A nanobody against a Myxococcia glyoxalase, swap by swap

The target was a glyoxalase from Myxococcia, possibly a single domain of the protein. Its site comprised one face of a helix and a neighbouring stretch of strand and loop. All structures and binding outcomes here were predicted by computer, and none was measured in an assay.

Target sequence: MIEHVSLRCSDSKASRRFYERALKPLGYRCDMKYGDSFGFKDEAGRHDFWVTAGKVGTPTHVAFLAPSKAAIDAFHAAALKEGGKDNGEPGPREGYAAYAAFAFDLDGNNVEAVLWESAPAASGRKRPAAAGKRKKKVARR

Starting nanobody: QVQLQESGGGLVQAGGSLRLSCAVSGITVSESSMYWYRQAPGKQRELVAIIYRSGGIYYADSAKGRFTISRDNTKNTVYLQMDNLKPEDTAVYYCNANYQRQEYWGQGTQVTVSS

Predicted complex (target, then binder):
Amino acid sequence: MIEHVSLRCSDSKASRRFYERALKPLGYRCDMKYGDSFGFKDEAGRHDFWVTAGKVGTPTHVAFLAPSKAAIDAFHAAALKEGGKDNGEPGPREGYAAYAAFAFDLDGNNVEAVLWESAPAASGRKRPAAAGKRKKKVARR
Amino acid sequence: QVQLQESGGGLVQAGGSLRLSCAVSGITVSESSMYWYRQAPGKQRELVAIIYRSGGIYYADSAKGRFTISRDNTKNTVYLQMDNLKPEDTAVYYCNANYQRQEYWGQGTQVTVSS
């Protein structure tokens, strides 16, 4: 298992606010500050997610397990409210037993909240995440 | 063909009300996530309100308590009721839909709030 991940951010205060709001529906709290890093604790008390000030590299993808579809909807709404960019509306993922939503954070990292629905058949297709298969179109502006 | 057609904009005095409509064709509103955005001159487009396909409703802080998003699935239409309007609400308002991972935008409707 991954013990923790740390994302570099160009503005650590703005990114702290973004993730505090976006991850709150998922049960996360930001309760640690260590130098230029902010640590987020899940409901189990694990500090498994960090944002730290620094030079931002190539954007990455991080997915968080969500407790419910409603939490995923709230995650996506909060991310958009805090200046994130839509990268996939909350909903079922075709071909997967999952409900998920995606948003870009303030530095272009693809952030996902996901709920796996398959219990009896085991979802052996959990990877890849739906982000790599998503199409986006703008019909009009 | 998917079309989102906004209407109901116009000139209104501060403290007044407007109801925006977004008539949708080519996709089903009840199976879509529907959004209102606005863009004031010289500013970035900003989120105003969301109604997700689940029925969950969310507002930007600037809209909370004054604006109400709703939908009428029989008319395939989304509304934004705007009350207690302020000059800073002056903007072009856009309807936006996400349906089956495809995003659609309306042409926008002008709202002008005079002091």

Numbering ran sequentially along each chain, not by an antibody scheme. At the start, the binder's CDR2 loop and nearby framework lay along the target helix from Asp73 to Lys81, while CDR1 and CDR3 approached the acidic patch formed by the target's Asp86 and Glu89. Every swap was made in the binder and judged against the running best, initially this starting design.

Step 1. Swapping Ile57 to Ala in CDR2 was predicted to impair binding severely. The variant had no reliable placement on the target. Ile57 had made no lasting contact there, so the contacts did not explain the loss.

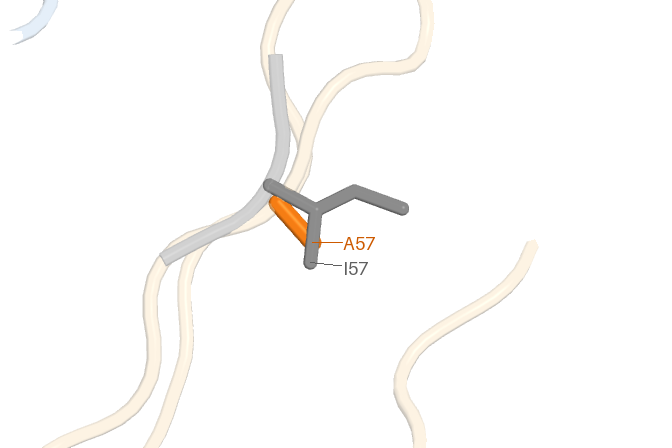
Ile57 to Ala, with the old side chain gray and the new one orange; target residues, blue in close-ups, are too distant to appear here. The close-ups each come from a single predicted structure, whose polar contacts are dashed; only those that persist from model to model count as bonds in the text.

Step 2. Tyr52 to Val and Tyr59 to Arg in CDR2, with Arg101 to Asp and Glu103 to Asp in CDR3, were predicted to impair binding greatly. All four original residues had touched the target, Tyr52 most broadly: it lay against Asp73, His76, Ala77 and Pro90 and hydrogen-bonded to His76 and the Ala77 backbone. Valine could hardly replace that ring, but no swap could be blamed individually.

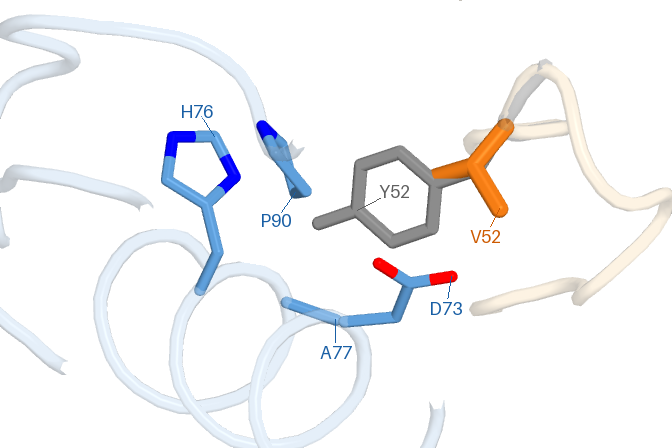
Tyr52 to Val, beside target Asp73, His76, Ala77 and Pro90.

Step 3. Ser33 to Gly in CDR1 sharply impaired predicted binding. Serine had rested against the target's Glu89, and without it no convincing complex formed. Lost packing or added loop flexibility may have mattered in this setting. The starting design remained the running best.

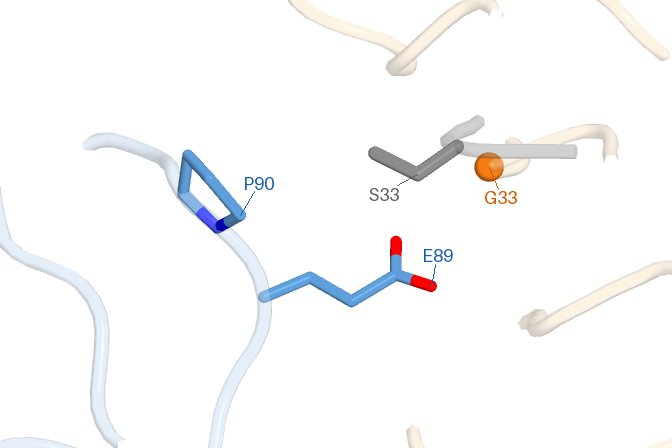
Ser33 to Gly, near target Glu89 and Pro90.

Step 4. Tyr58 to Phe in CDR2 was predicted to improve binding and was carried forward. Both rings lay against Asp73, Ala74 and Ala77 of the target helix. The tyrosine hydroxyl had made no hydrogen bond to the target, so a purely nonpolar ring may have better suited the two alanines.

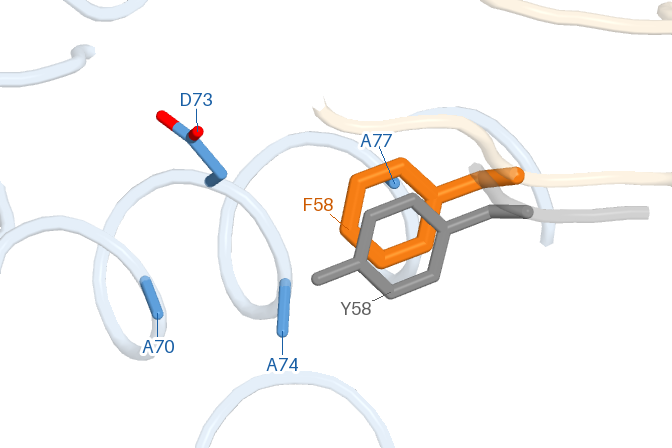
Tyr58 to Phe, with target Ala70, Asp73, Ala74 and Ala77.

Step 5. Tyr99 to Pro in the binder's CDR3 improved predicted binding, giving a new running best. Tyrosine had only grazed the target's Glu89, and proline made no persistent contact. The binder shifted, however: its Ser33 gained side-chain and backbone hydrogen bonds to Glu89, and its Arg101 settled against the target's Asn87. Proline restricts the backbone, so it probably acted through loop shape.

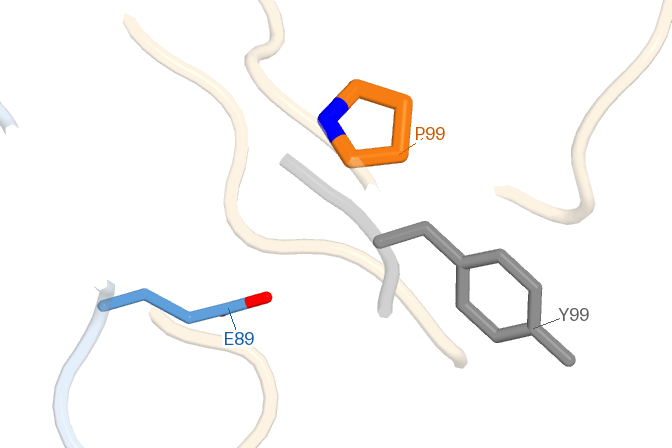
Binder Tyr99 to Pro, near target Glu89.

Step 6. Together, Ser33 to Ala, Ile57 to Thr, Phe58 to His and Pro99 to Tyr were predicted to impair binding heavily. Alanine removed the hydroxyl bonded to the target's Glu89, histidine made the helix-facing ring more polar, and tyrosine undid step 5. The variant could not be placed with confidence, and each swap's share was unknown.

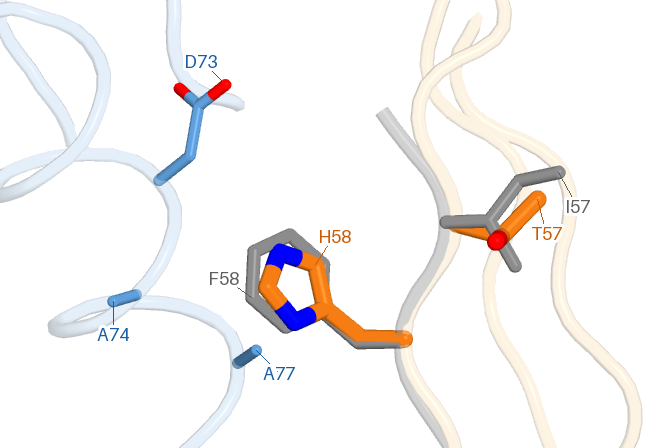
Phe58 to His and Ile57 to Thr, with target Asp73, Ala74 and Ala77.

Step 7. With Tyr52 to Arg alone, predicted binding was severely impaired. Tyrosine had fitted between the target helix and Pro90, hydrogen-bonding to His76 and the backbone of Asp73 and Ala77. Arginine offered a charge complementary to Asp73 yet gave no dependable complex, suggesting that the ring and its hydroxyl mattered more.

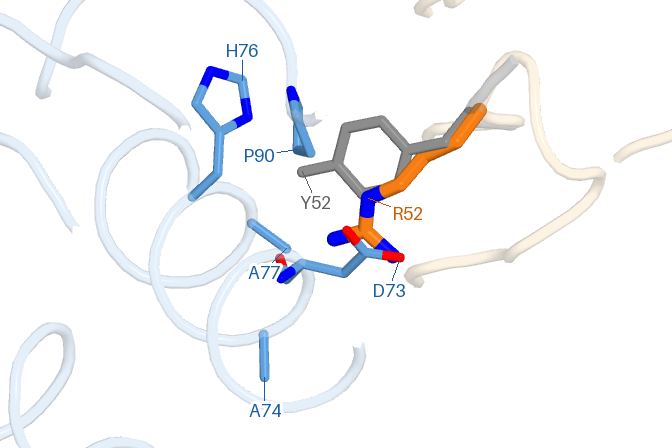
Tyr52 to Arg, among target Asp73, Ala74, His76, Ala77 and Pro90.

Step 8. Ile57 to Thr was predicted to impair binding greatly. Again, no target contact accounted for it. Threonine keeps isoleucine's branching but is smaller and polar, so CDR2 may have needed hydrophobic bulk here to hold its shape.

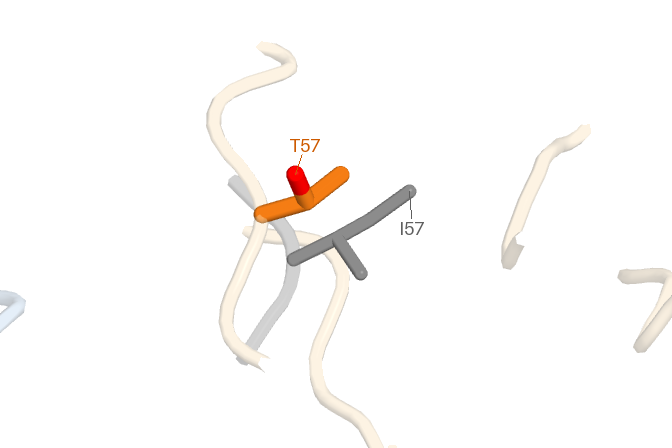
Ile57 to Thr, with no target residue near enough to draw.

Step 9. Combining Tyr35 to Leu in CDR1 with Tyr52 to Phe, Ser54 to Glu and Tyr59 to Phe in CDR2 strongly impaired predicted binding. Tyr35 had leaned on the target's Leu80 and hydrogen-bonded to Asp86. Its hydroxyl and that of Tyr52 were both lost, while Glu54 added negative charge where serine had brushed the target's Asp73. Any of these could have contributed.

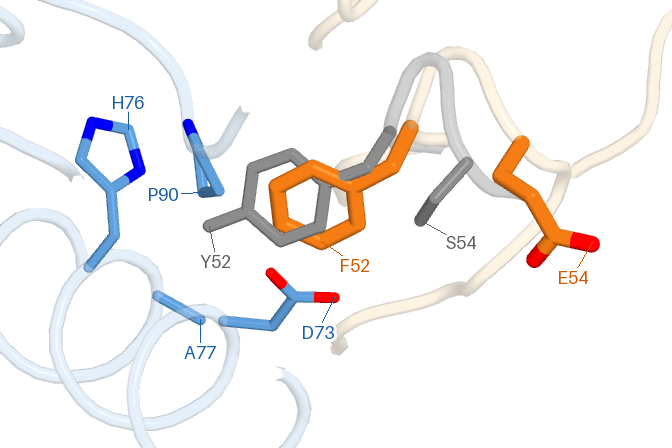
Tyr52 to Phe and Ser54 to Glu, with target Asp73, His76, Ala77 and Pro90.

Step 10. Arg53 to Trp in CDR2 was predicted to impair binding by a wide margin. Arginine had only skimmed the target's Glu89, too little to explain why no clear binding position remained. Tryptophan's rigid bulk or the loss of positive charge may have been responsible.

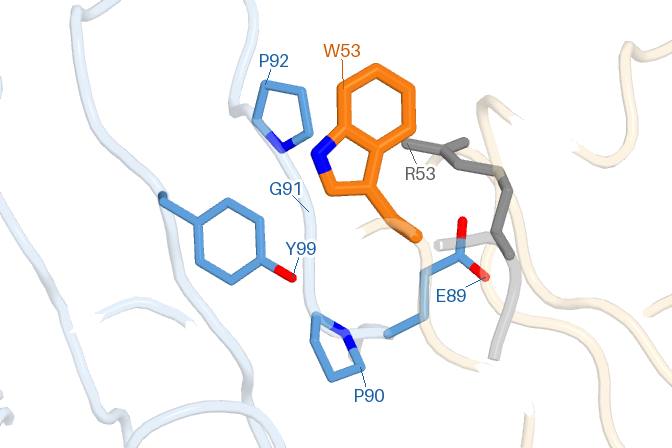
Arg53 to Trp, with target Glu89, Pro90, Gly91, Pro92 and Tyr99.

Step 11. Ile57 to Ala, now in the binder carrying Phe58 and Pro99, again impaired predicted binding severely. Isoleucine still had no stable target contact, consistent with a supporting role inside the nanobody.

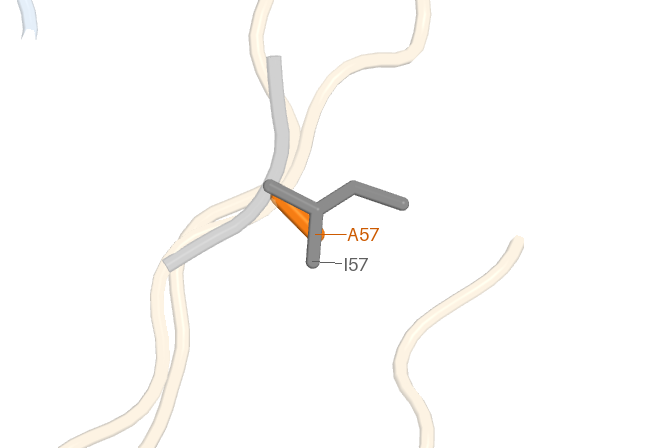
Ile57 to Ala, with no target residue in drawing range.

Step 12. Ser33 to Ala and Phe58 to His, joined by Asn98 to Phe and Gln102 to Gly in CDR3, were predicted to impair binding greatly. The set removed side-chain hydrogen bonds from binder Ser33 to target Glu89 and from binder Asn98 to target Asp86, whereas Gln102 had made no regular contact. Depriving that acidic patch of polar partners was one plausible cause.

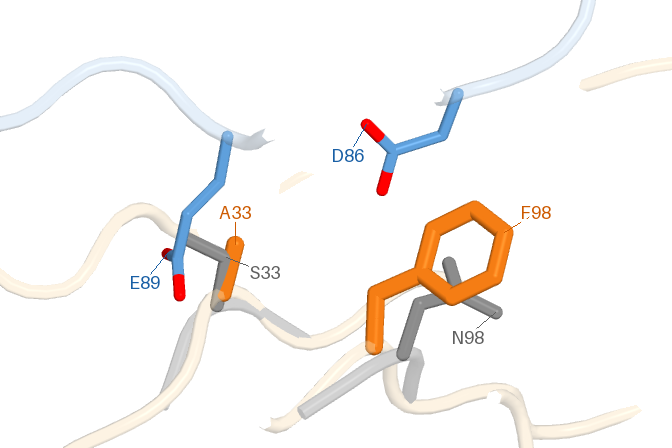
Asn98 to Phe and Ser33 to Ala, beside target Asp86 and Glu89.

Step 13. Arg53 to Lys impaired predicted binding, though less drastically than tryptophan had. Lysine formed a salt bridge with the target's Glu89, which arginine had scarcely reached, so the contacts did not explain the result. A new charge pair was no guarantee of a better design, and Arg53 stayed.

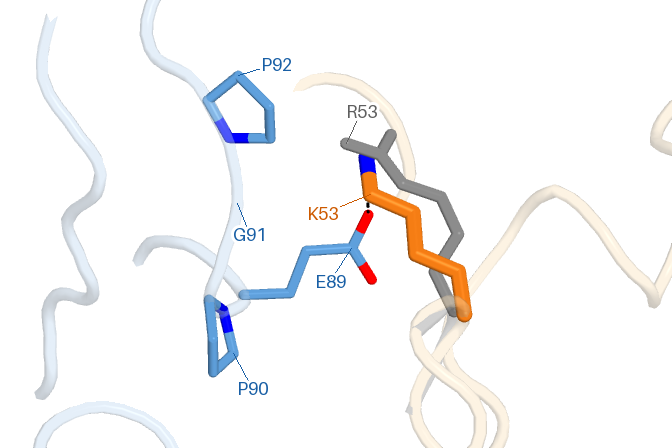
Arg53 to Lys, with target Glu89, Pro90, Gly91 and Pro92.

Step 14. Asn98 to Lys was predicted to improve binding and joined the running best. A hydrogen bond to the target's Asp86 gave way to packing against Asp86 and Glu89, where positive charge probably helped, although no salt bridge appeared. Glu89 also changed binder partners, losing its bonds and packing with Ser33 but gaining both kinds of contact with Tyr35. Binder Arg101 added a hydrogen bond to target Asn87.

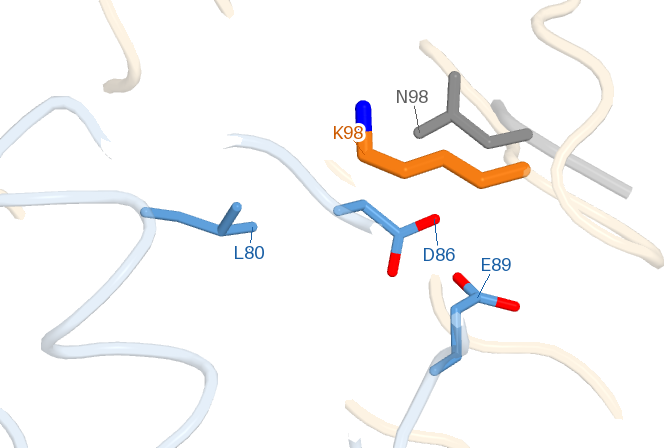
Asn98 to Lys, near target Leu80, Asp86 and Glu89.

Step 15. Tyr52 to Leu, Gly56 to Arg, Lys98 to Phe and Pro99 to Tyr together impaired predicted binding heavily. The nanobody sat differently, with Leu52 against the target's Leu80, Asp86 and Glu89 rather than in tyrosine's niche. Binder Phe98 lay on target Lys85 and Phe104, and a salt bridge from binder Arg56 to Glu89 did not rescue the arrangement.

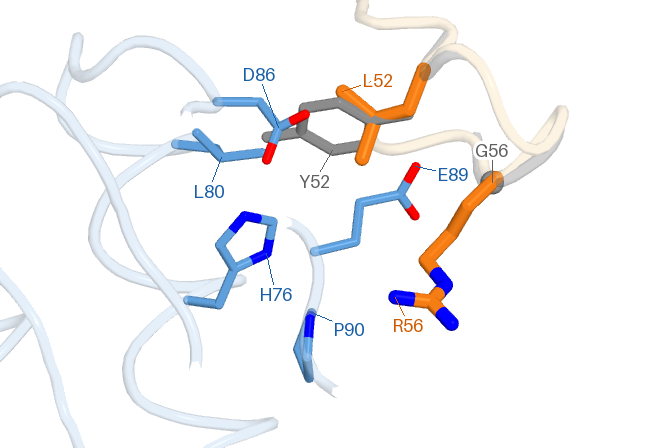
Tyr52 to Leu and Gly56 to Arg, with target His76, Leu80, Asp86, Glu89 and Pro90.

Step 16. Ser32 to Ala and Ser33 to Gly in CDR1, with Gly56 to Ser and Tyr59 to Pro in CDR2, were predicted to improve binding, and all entered the running best. Ser56 touched and hydrogen-bonded to the target's Asp73, which glycine had not engaged. Gly33 and Pro59 turned faint contacts into backbone hydrogen bonds to target Glu89 and Lys81, respectively, while Ala32 just brushed Glu89. No swap could be credited alone. Glycine, costly in step 3, may have been tolerated now because Ser33 no longer packed against Glu89.

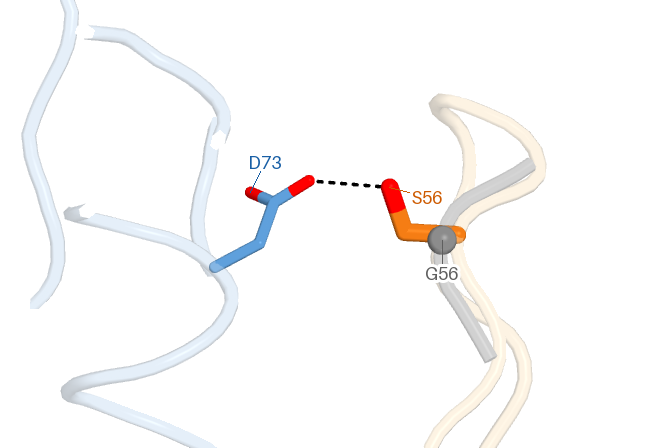
Gly56 to Ser, beside target Asp73.

Step 17. Phe58 to His, Pro59 to Tyr, Lys98 to Phe and Pro99 to Tyr were predicted to impair binding severely. The binder took a different position, in which His58 kept only target Ala77 and Tyr59 lacked the bond to target Lys81. Residue 98 left the target's Asp86 for Lys85 and Phe104. Step 15 had shown a similar move, hinting at the two shared CDR3 swaps.

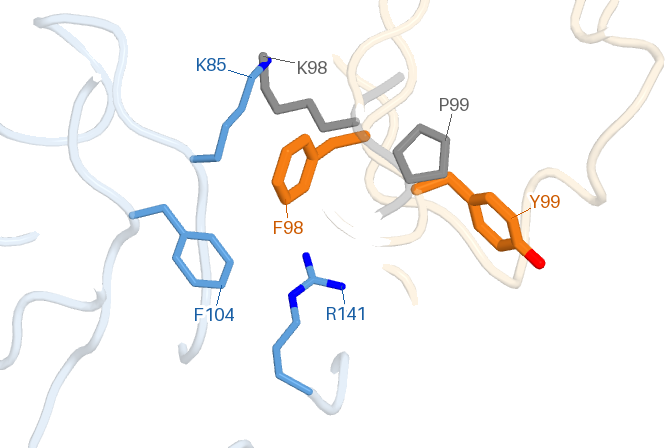
Lys98 to Phe and Pro99 to Tyr, with target Lys85, Phe104 and Arg141.

The overall best came from step 16. It carried Ala32, Gly33, Ser56, Phe58, Pro59, Lys98 and Pro99, and was predicted to bind far better than the start, through a confidently modelled interface.

Final nanobody: QVQLQESGGGLVQAGGSLRLSCAVSGITVSEAGMYWYRQAPGKQRELVAIIYRSGSIFPADSAKGRFTISRDNTKNTVYLQMDNLKPEDTAVYYCNAKPQRQEYWGQGTQVTVSS

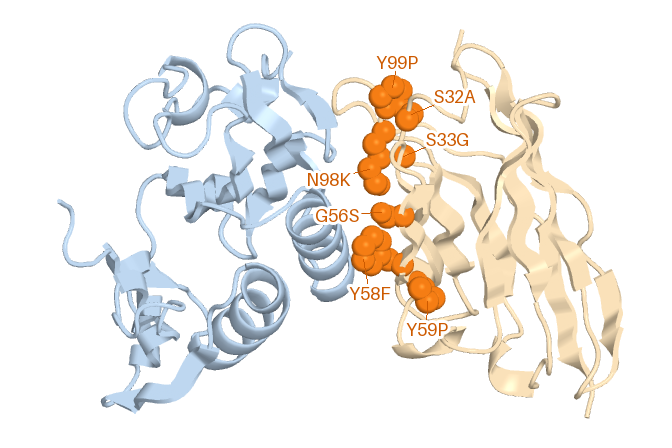
The final complex, with the target pale blue, the binder pale orange and side chains that differ from the start as orange spheres.

Along the target helix, the predictions favored two binder rings: Tyr52, hydrogen-bonded to His76, and nonpolar Phe58 over Ala74 and Ala77. The binder's Leu47 and Ile50 extended the hydrophobic cover, its small polar Ser54 and Ser56 bonded to target Asp73, and its Pro59 backbone held target Lys81. Along the target's acidic stretch from Asp86 to Pro92, they favored hydrogen-bond donors and positive side chains, supplied by Tyr35, Arg53, Lys98 and Arg101. Binder Gly33 suited this patch only alongside other swaps.

The predictions also favored the binder's Ile57 and Pro99, probably for loop shape. They argued against replacing Tyr52 or Arg53 and against shrinking Ile57. Histidine at binder position 58 and phenylalanine at 98 also looked best avoided, though both were tried only in combination.